The target is the transcription termination/antitermination protein NusG.

Target sequence: MTAQSIDNILSSSEKNVKQWYVVHTASGAEKRIKEDMLRKIAKQNMTHFFEDILIPVFGVSEVKRGKNVKVEKKLMPSYILIKMNMTDKSWHLVKNISGVTGFLGSKTTPKALTESEIQNIFNNLEAEAKEAKNSKLYEVGEIVTVTDGPFETFMGTVEEIDQEKNRLKVSVAIFGKATPIELNFNQVKKND

Starting binder sequence: SEEREEAQRYFRKLFRILREVYNSKKREGDEEGVREVLELARILKRSYEEVREYFERLERAENQ

Folding the sequences together gives this model.
């Protein structure tokens, strides 16, 4: 039931919400298809149905003949991402562009994934959505709370930082005596 | 580097988009769509690893 532009189910749901869709295309035609799509959108006065048309590429630099040259790496070959309001009219505009095979979910199903693979994929996606751990996460003199190990819940002052090994030397009061202990960045958190 | 951080932000955006599509297909009961999105996520993860290795090579060359 994901062919919403043909099905009455769309008429009973929110039609004005723009969502991301995946569109499968002929290999190597992604840029031409985007250009054709933009032209048709303008010609048919449908700009208000579309928010973004994204070809996932990333530019990397190479040295060729002594010059820096940008080379585009395709991150998802044969796919275009479109943020759009899905209606019968917008669906037909996209589907009828030469080289568009269809919207995701209208093609032969890929091989099944195991539950373990699914869990690993989404765990990795969540990890990549977070800010990367950075070397400047903590500063000398900062008060931190130990979150793991025999001193869990104790607070201490960061005295030294080893950025290369991601380790901290933290002075913790144990029986009223400041005691330096070594911890990893993932065994502490910033004090609230 | 700034370029490496930009790449990380771009990949996070792309993974977030795929997660939104996954959630939509799962709510619709579109099992075929769910499987296809997960395969795209694997492809995107491979692309991410290749770009990460590219930046690691650049950083090693700069340390020479």
């Amino acid at each position: 039931m994901t062919a919403q532009s043909i099905d009455n189910i769309l008429s009973s749901s929110e039609k004005n919400v723009k969502q991301w869709y995946v569109v499968h295309t002929a290999s190597g035609a992604e840029k031409r298809i985007k250009e054709d799509m933009l032209r048709k959108i303008a010609k048919q006065n449908m700009t208000h149905f579309f928010e973004d048309i994204l070809i996932p590429v990333f530019g990397v630099s190479e040295v060729k003949r002594g010059k820096n040259v940008k080379v585009e790496k395709k991150l998802m070959p044969s796919y275009i991402l479109i943020k759009m309001n899905m209606t019968d009219k917008s669906w037909h505009l996209v589907k009828n562009i030469s080289g568009v095979t269809g919207f995701l979910g209208s093609k032969t199903t890929p091989k099944a994934l195991t539950e373990s693979e699914i869990q690993n994929i989404f765990n990795n996606l969540e990890a990549e959505a977070k800010e990367a751990k950075n070397s400047k996460l903590y500063e000398v003199g900062e008060i931190v709370t130990v979150t793991d190990g025999p001193f869990e819940t104790f607070m201490g002052t960061v005295e030294e930082i080893d950025q290369e090994k991601n380790r901290l030397k933290v002075s913790v009061a144990i029986f009223g005596k400041a005691t330096p202990i070594e911890l990893n960045f993932n065994q502490v958190k910033k004090n609230d | 580097s700034e370029e490496r951080e930009e790449a990380q932000r771009y990949f996070r955006k792309l993974f977030r988009i795929l997660r939104e599509v996954y959630n939509s297909k799962k709510r619709e009961g579109d099992e075929e769509g769910v499987r296809e999105v997960l395969e795209l996520a694997r492809i995107l993860k491979r692309s991410y690893e290749e770009v990460r290795e590219y930046f690691e090579r650049l950083e090693r060359a700069e340390n020479q």

Every structure and outcome here is a computational prediction, and none comes from an assay.

What happens if we mutate the binder's serine 47 to valine? The variant is a far poorer predicted binder than the starting design, which remains the running best. Ser47, in the second helix, lies against the target's Leu75 and hydrogen-bonds to its backbone. With valine, no reliable pose emerges, so we can only infer that a branched, nonpolar side chain fits badly so near that backbone.

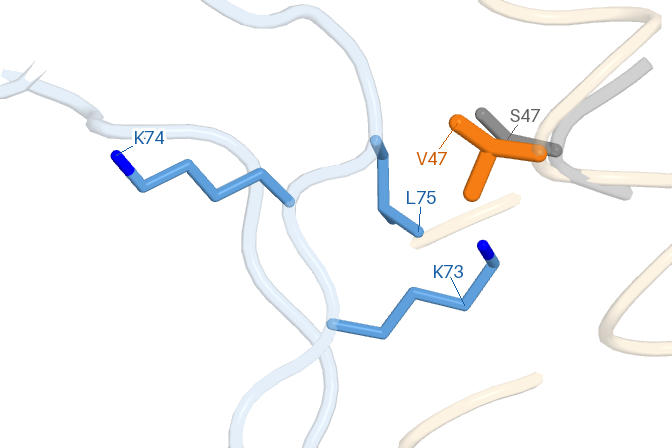
Serine 47 to valine, laid onto the earlier pose near target Lys73, Lys74 and Leu75, with the old side chain gray, the new one orange and target residues blue. Dashes in these pictures mark polar contacts in a single prediction; the text follows the consensus of the predictions, so the two can differ.

How does the binder take glutamate 39 to arginine, isoleucine 43 to leucine and tyrosine 54 to phenylalanine? It ranks lower, and all three are dropped. In the second helix, Glu39 has no stable partner, Ile43 only grazes the target, and Tyr54 meets target Val60 while hydrogen-bonding to the backbone of Ser61. Phenylalanine lacks the hydroxyl for such a bond, but the variant's pose is uncertain and no single mutation can be blamed.

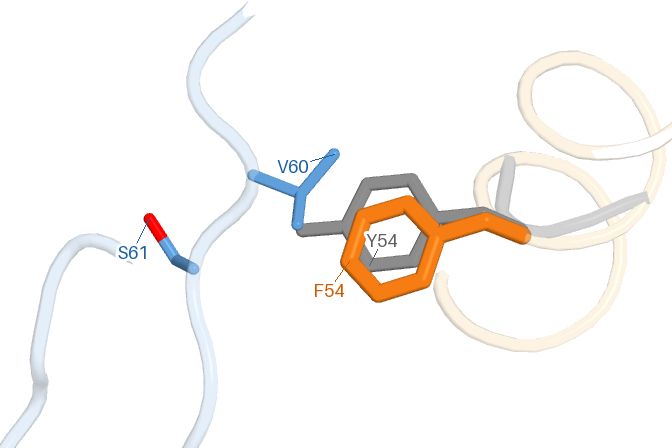
Tyrosine 54 to phenylalanine, laid onto the earlier pose beside target Val60 and Ser61.

What about aspartate 30 to tyrosine with glutamate 36 to lysine? The pair is predicted to weaken binding and is discarded. The binder's Asp30, in the loop between its helices, brushes target Gly105, while Glu36 rests on Leu104 and hydrogen-bonds to the Gly105 backbone. Lysine cannot accept a hydrogen bond as glutamate does, which may matter, though there is no dependable pose to check.

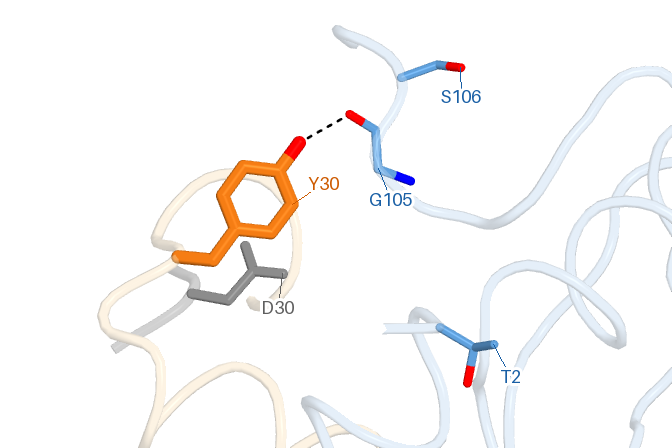
Aspartate 30 to tyrosine near target Gly105 and Ser106.

Where do serine 24 to arginine and tyrosine 54 to histidine take us? They give a better predicted binder, our new running best. Ser24, in the first helix, has no lasting contact, whereas arginine reaches the target's Gln19 and Tyr21 and hydrogen-bonds to the Trp20 backbone. His54 preserves tyrosine's contacts with target Val60 and Ser61 and adds Glu62. Arginine's reach and histidine's polar ring could both contribute.

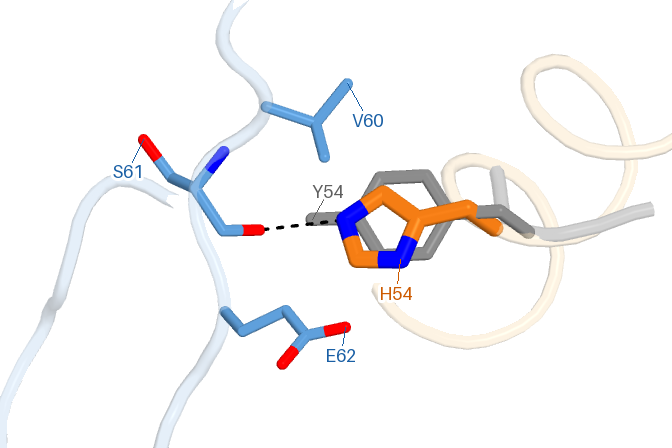
Tyrosine 54 to histidine beside target Val60, Ser61 and Glu62.

Suppose we now mutate tyrosine 10 to isoleucine, arginine 19 to glutamine and glutamate 62 to arginine? The design ranks higher and becomes the running best. Tyr10 touches target Leu54, Phe58 and Leu75 and bonds to the Val57 backbone; the smaller isoleucine keeps only Phe58. Binder position 19 trades target Phe122 for Phe151, and position 62 has no steady partner either way.

The pose also shifts, bringing the binder's Ala7 and Gln8 against target Phe175. This new seating may be worth more than the lost contacts, though we cannot assign it to one mutation.

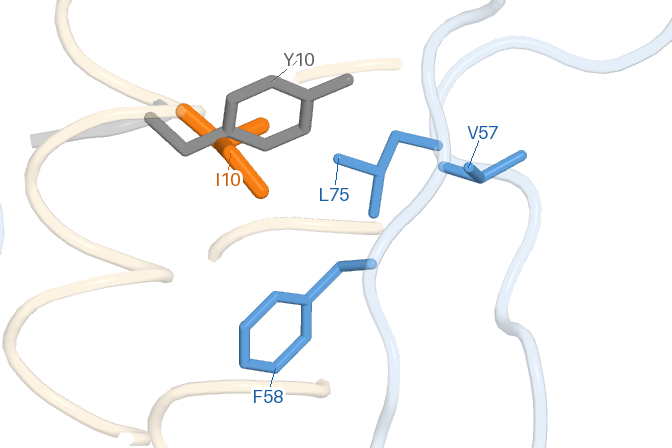
Tyrosine 10 to isoleucine near target Val57, Phe58 and Leu75, with the old binder laid onto the new pose.

What does glutamate 50 to arginine do by itself? It is predicted to be deleterious, so glutamate stays. Glu50, in the second helix, forms a salt bridge with the target's Lys73. Arginine finds no stable contact, and its binder neighbor Val51 loses Lys73 too. The likely lesson is that this lysine favors an opposite charge across from it.

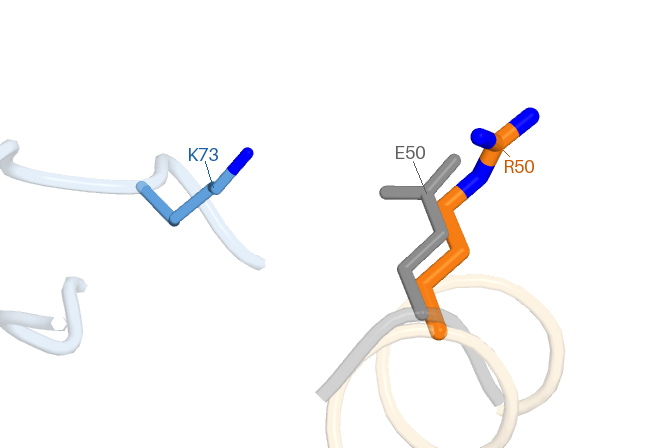
Glutamate 50 to arginine near target Lys73.

How do glutamine 8 to glutamate and valine 21 to isoleucine fare? This variant ranks lower and is set aside. Both sites are in the first helix. Glu8 still lies against target Phe175 and Lys177, but loses glutamine's hydrogen bond to the Phe175 backbone, plausibly because a carboxylate has no hydrogen to donate. The larger Ile21 keeps target Trp20 but exchanges Val22 for Tyr21. Either mutation could carry the cost.

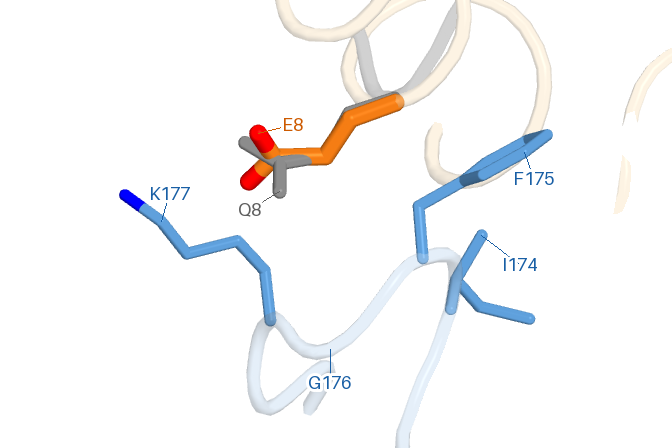
Glutamine 8 to glutamate near target Phe175 and Lys177.

What would you expect from phenylalanine 15 to tyrosine with serine 47 to tryptophan? The result is a much poorer predicted binder, and neither is kept. Phe15, in the first helix, sits among the target's Phe151, Phe154 and Ile174; tyrosine swaps Ile174 for Pro150. Trp47 touches target Lys73 and Leu75 without serine's backbone hydrogen bond. A hydroxyl in an oily patch and a large ring in serine's place are both plausible liabilities.

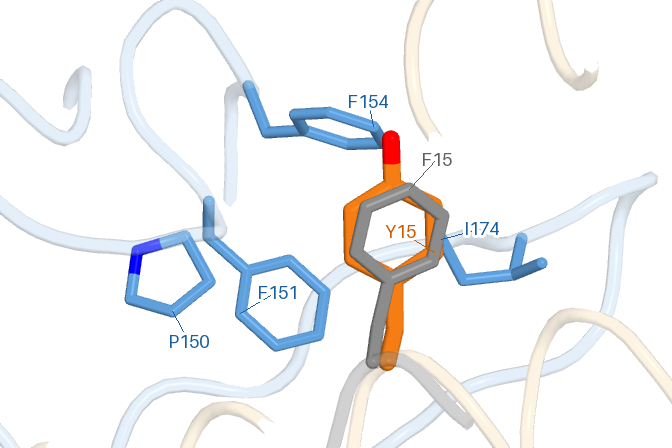
Phenylalanine 15 to tyrosine among target Pro150, Phe151, Phe154 and Ile174.

And if glutamine 8 to glutamate comes with serine 47 to asparagine? Together they are predicted to be neutral, and the running best stands. Glu8 again loses the bond to the target's Phe175 backbone, though here it forms a salt bridge with Lys177. Asn47 retains serine's hold on target Leu75 and adds a hydrogen bond to Lys73. Both mutations might be harmless, or their effects might cancel.

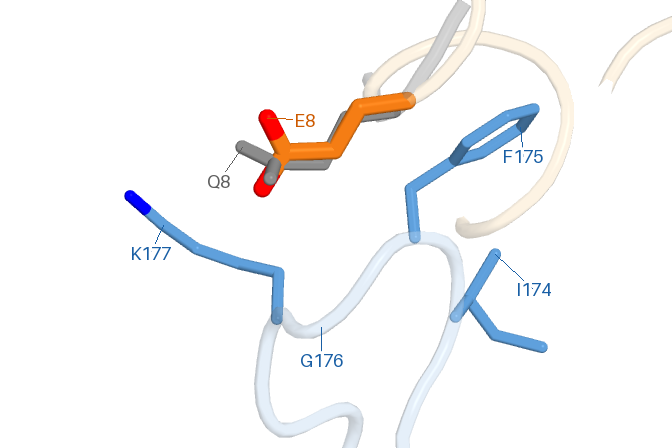
Glutamine 8 to glutamate beside target Phe175, Gly176 and Lys177.

What follows from lysine 25 to tyrosine and serine 47 to phenylalanine? The design ranks far lower and goes no further. Lys25, in the first helix, leans on target Leu104; tyrosine instead bonds to that residue's backbone and touches Gly105. Phe47 meets target Leu75 but offers no hydrogen bond. Valine, tryptophan and phenylalanine at binder position 47 have all accompanied large drops, suggesting that hydrophobic bulk is unwelcome, although only valine was tested alone.

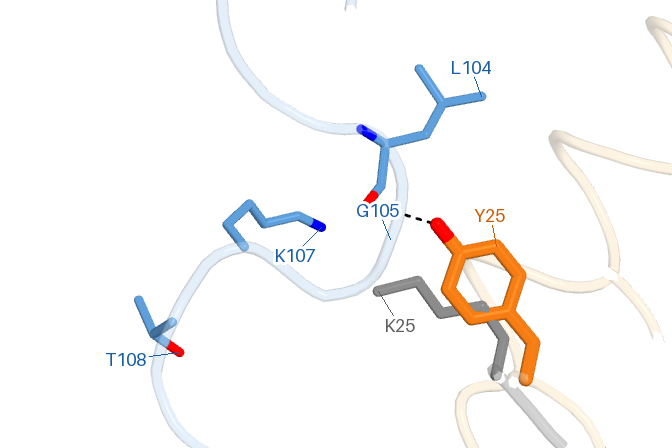
Lysine 25 to tyrosine near target Leu104 and Gly105.

What, then, of serine 47 to alanine? It ranks about level, and serine is retained. Alanine still touches the target's Leu75 while giving up the backbone hydrogen bond. That bond therefore looks dispensable, and valine's large penalty more likely reflects its size and shape than the missing hydroxyl.

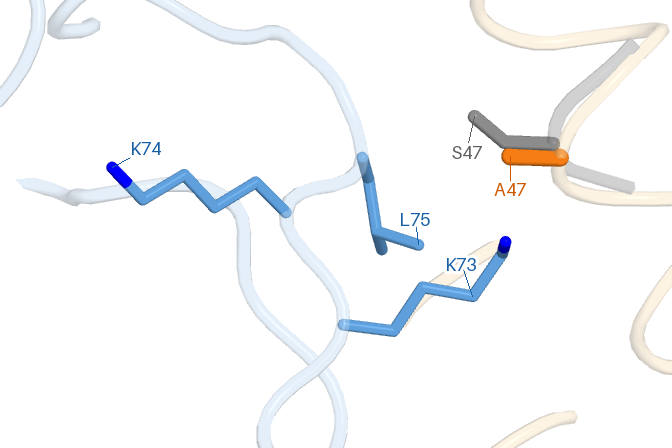
Serine 47 to alanine beside target Lys73, Lys74 and Leu75.

How does serine 47 to asparagine do alone? It is predicted to strengthen binding and joins the running best. Like serine, asparagine contacts target Leu75 and bonds to its backbone, but it also touches and hydrogen-bonds to Lys73. An amide can both donate and accept, which may let it repay its extra size. Since adding Glu8 to this same mutation left no gain, we can infer that binder position 8 prefers glutamine.

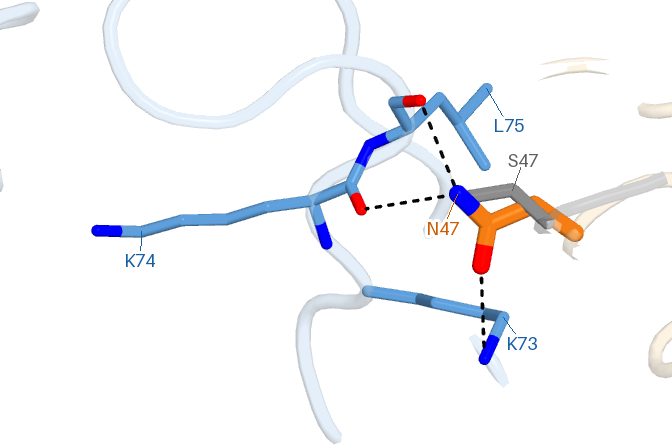
Serine 47 to asparagine beside target Lys73, Lys74 and Leu75.

Now consider valine 21 to phenylalanine with isoleucine 43 to glutamate: what happens? The pair is predicted to be deleterious and is left behind. Phe21 reaches target Tyr21, Val22 and Leu104 but loses valine's contact with Trp20, as does the neighboring binder residue Glu20. Glu43 sets a charge against target Pro77, which isoleucine only skims. Both enlargements of binder Val21 have come in lower-ranking designs, hinting at limited room, but neither came alone.

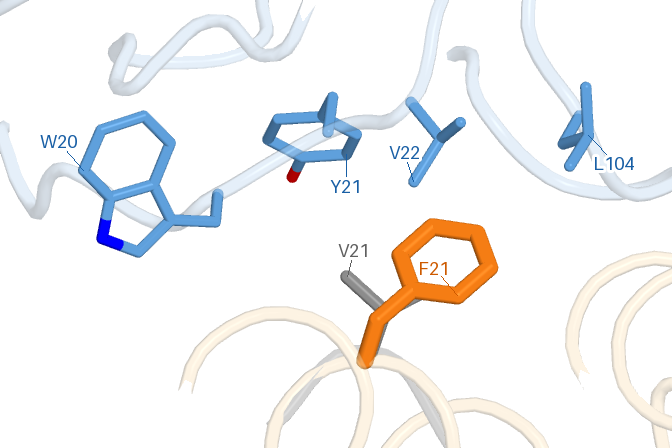
Valine 21 to phenylalanine near target Trp20, Tyr21, Val22 and Leu104.

What comes of lysine 13 to isoleucine and arginine 27 to tyrosine, both in the first helix? They are predicted to be beneficial, and we carry both forward. Lys13 contacts target Trp20 and Leu54 and forms a salt bridge with Asp52, while isoleucine merely brushes Leu54. Arg27 hardly reaches target Ile121 and Asn124, but tyrosine settles against Glu117 and Ile121. A flat ring on that target helix may supply the gain, though the two mutations are not separated.

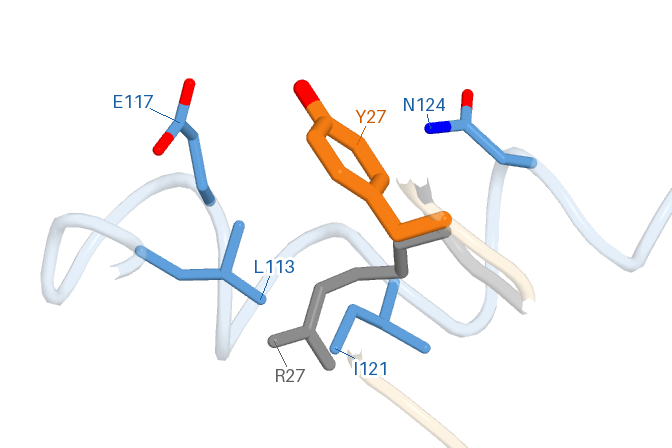
Arginine 27 to tyrosine near target Glu117, Ile121 and Asn124.

What is the effect of glutamate 36 to aspartate? It makes a poorer predicted binder, so Glu36 remains. Aspartate keeps the charge and the contact with target Leu104, but the hydrogen bond to the Gly105 backbone disappears. With one carbon fewer, it probably cannot reach.

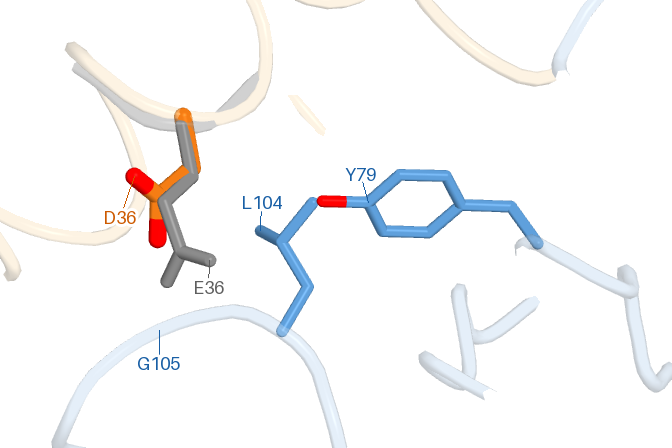
Glutamate 36 to aspartate near target Tyr79, Leu104 and Gly105.

How about arginine 16 to leucine, asparagine 23 to aspartate and tyrosine 27 to arginine? The combination ranks lower and is not adopted. Along the first helix, Leu16 touches target Thr179 just as arginine does, Asp23 loses asparagine's faint contact with Ile121, and Arg27 gives up tyrosine's contacts with Glu117 and Ile121. This fits a useful role for the binder's Tyr27 without isolating it.

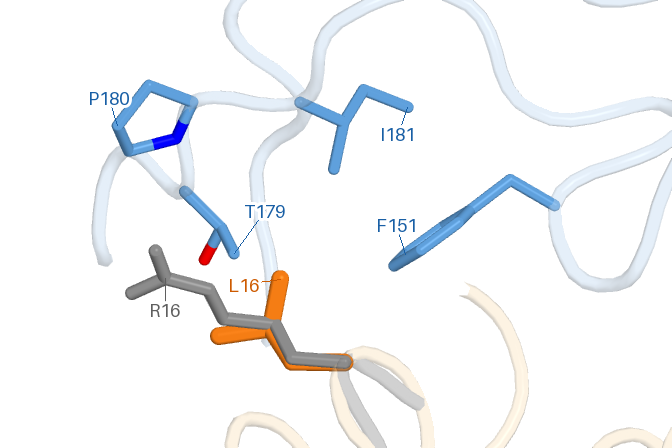
Arginine 16 to leucine near target Phe151 and Thr179.

What do phenylalanine 15 to valine and glutamate 36 to tyrosine bring? They are predicted to weaken binding greatly, leaving the running best unchanged. Val15 touches target Leu125 in place of Phe151 and Phe154, and the binder's Leu18 and Gln19 lose target Pro150 and Phe151, respectively. Tyr36 keeps target Leu104 and gains Thr108 and a hydrogen bond to Tyr79, but forfeits the bond to Gly105. Losing either the aromatic cluster or that backbone bond could contribute.

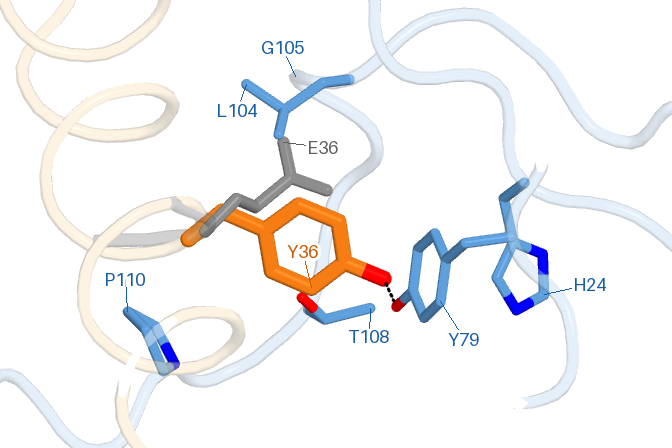
Glutamate 36 to tyrosine near target Tyr79, Leu104, Gly105 and Thr108, with the old binder laid onto the new pose.

The overall best design is the one from the step that introduced Ile13 and Tyr27, and it also carries Ile10, Gln19, Arg24, Asn47, His54 and Arg62. It ranks far higher than the start, and its interface is predicted with confidence.

Final binder sequence: SEEREEAQRIFRILFRILQEVYNRKKYEGDEEGVREVLELARILKRNYEEVREHFERLERARNQ

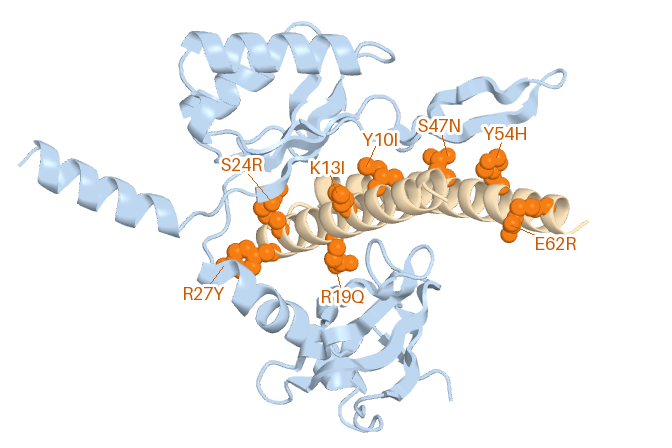
The whole final complex, with the target pale blue, the binder pale orange and the side chains that differ from the start as orange spheres.

So what does NusG want from a binder? The predictions favor a nonpolar core, with binder Phe15 against target Phe151 and Phe154, and a compact Val21 against target Trp20 and Val22. The binder's Phe11, Tyr48 and Phe55 gather around target Phe175, although no step tests them.

Around that core, they favor polar side chains of the right length and charge. Single mutations give the clearest cases: binder Asn47 bridging target Lys73 and the Leu75 backbone, Glu50 pairing with Lys73, and Glu36 reaching the Gly105 backbone. Binder Gln8 appears to suit the target's Phe175 backbone. Arg24 near target Trp20, Tyr27 on target Ile121 and a polar ring at binder position 54 also look favorable, though each was changed only alongside other mutations.

The predictions argue against branched or bulky hydrophobic residues at binder position 47, a positive charge at 50 and a shortened side chain at 36. With less certainty, they also discourage replacing the binder's Phe15 or enlarging its Val21.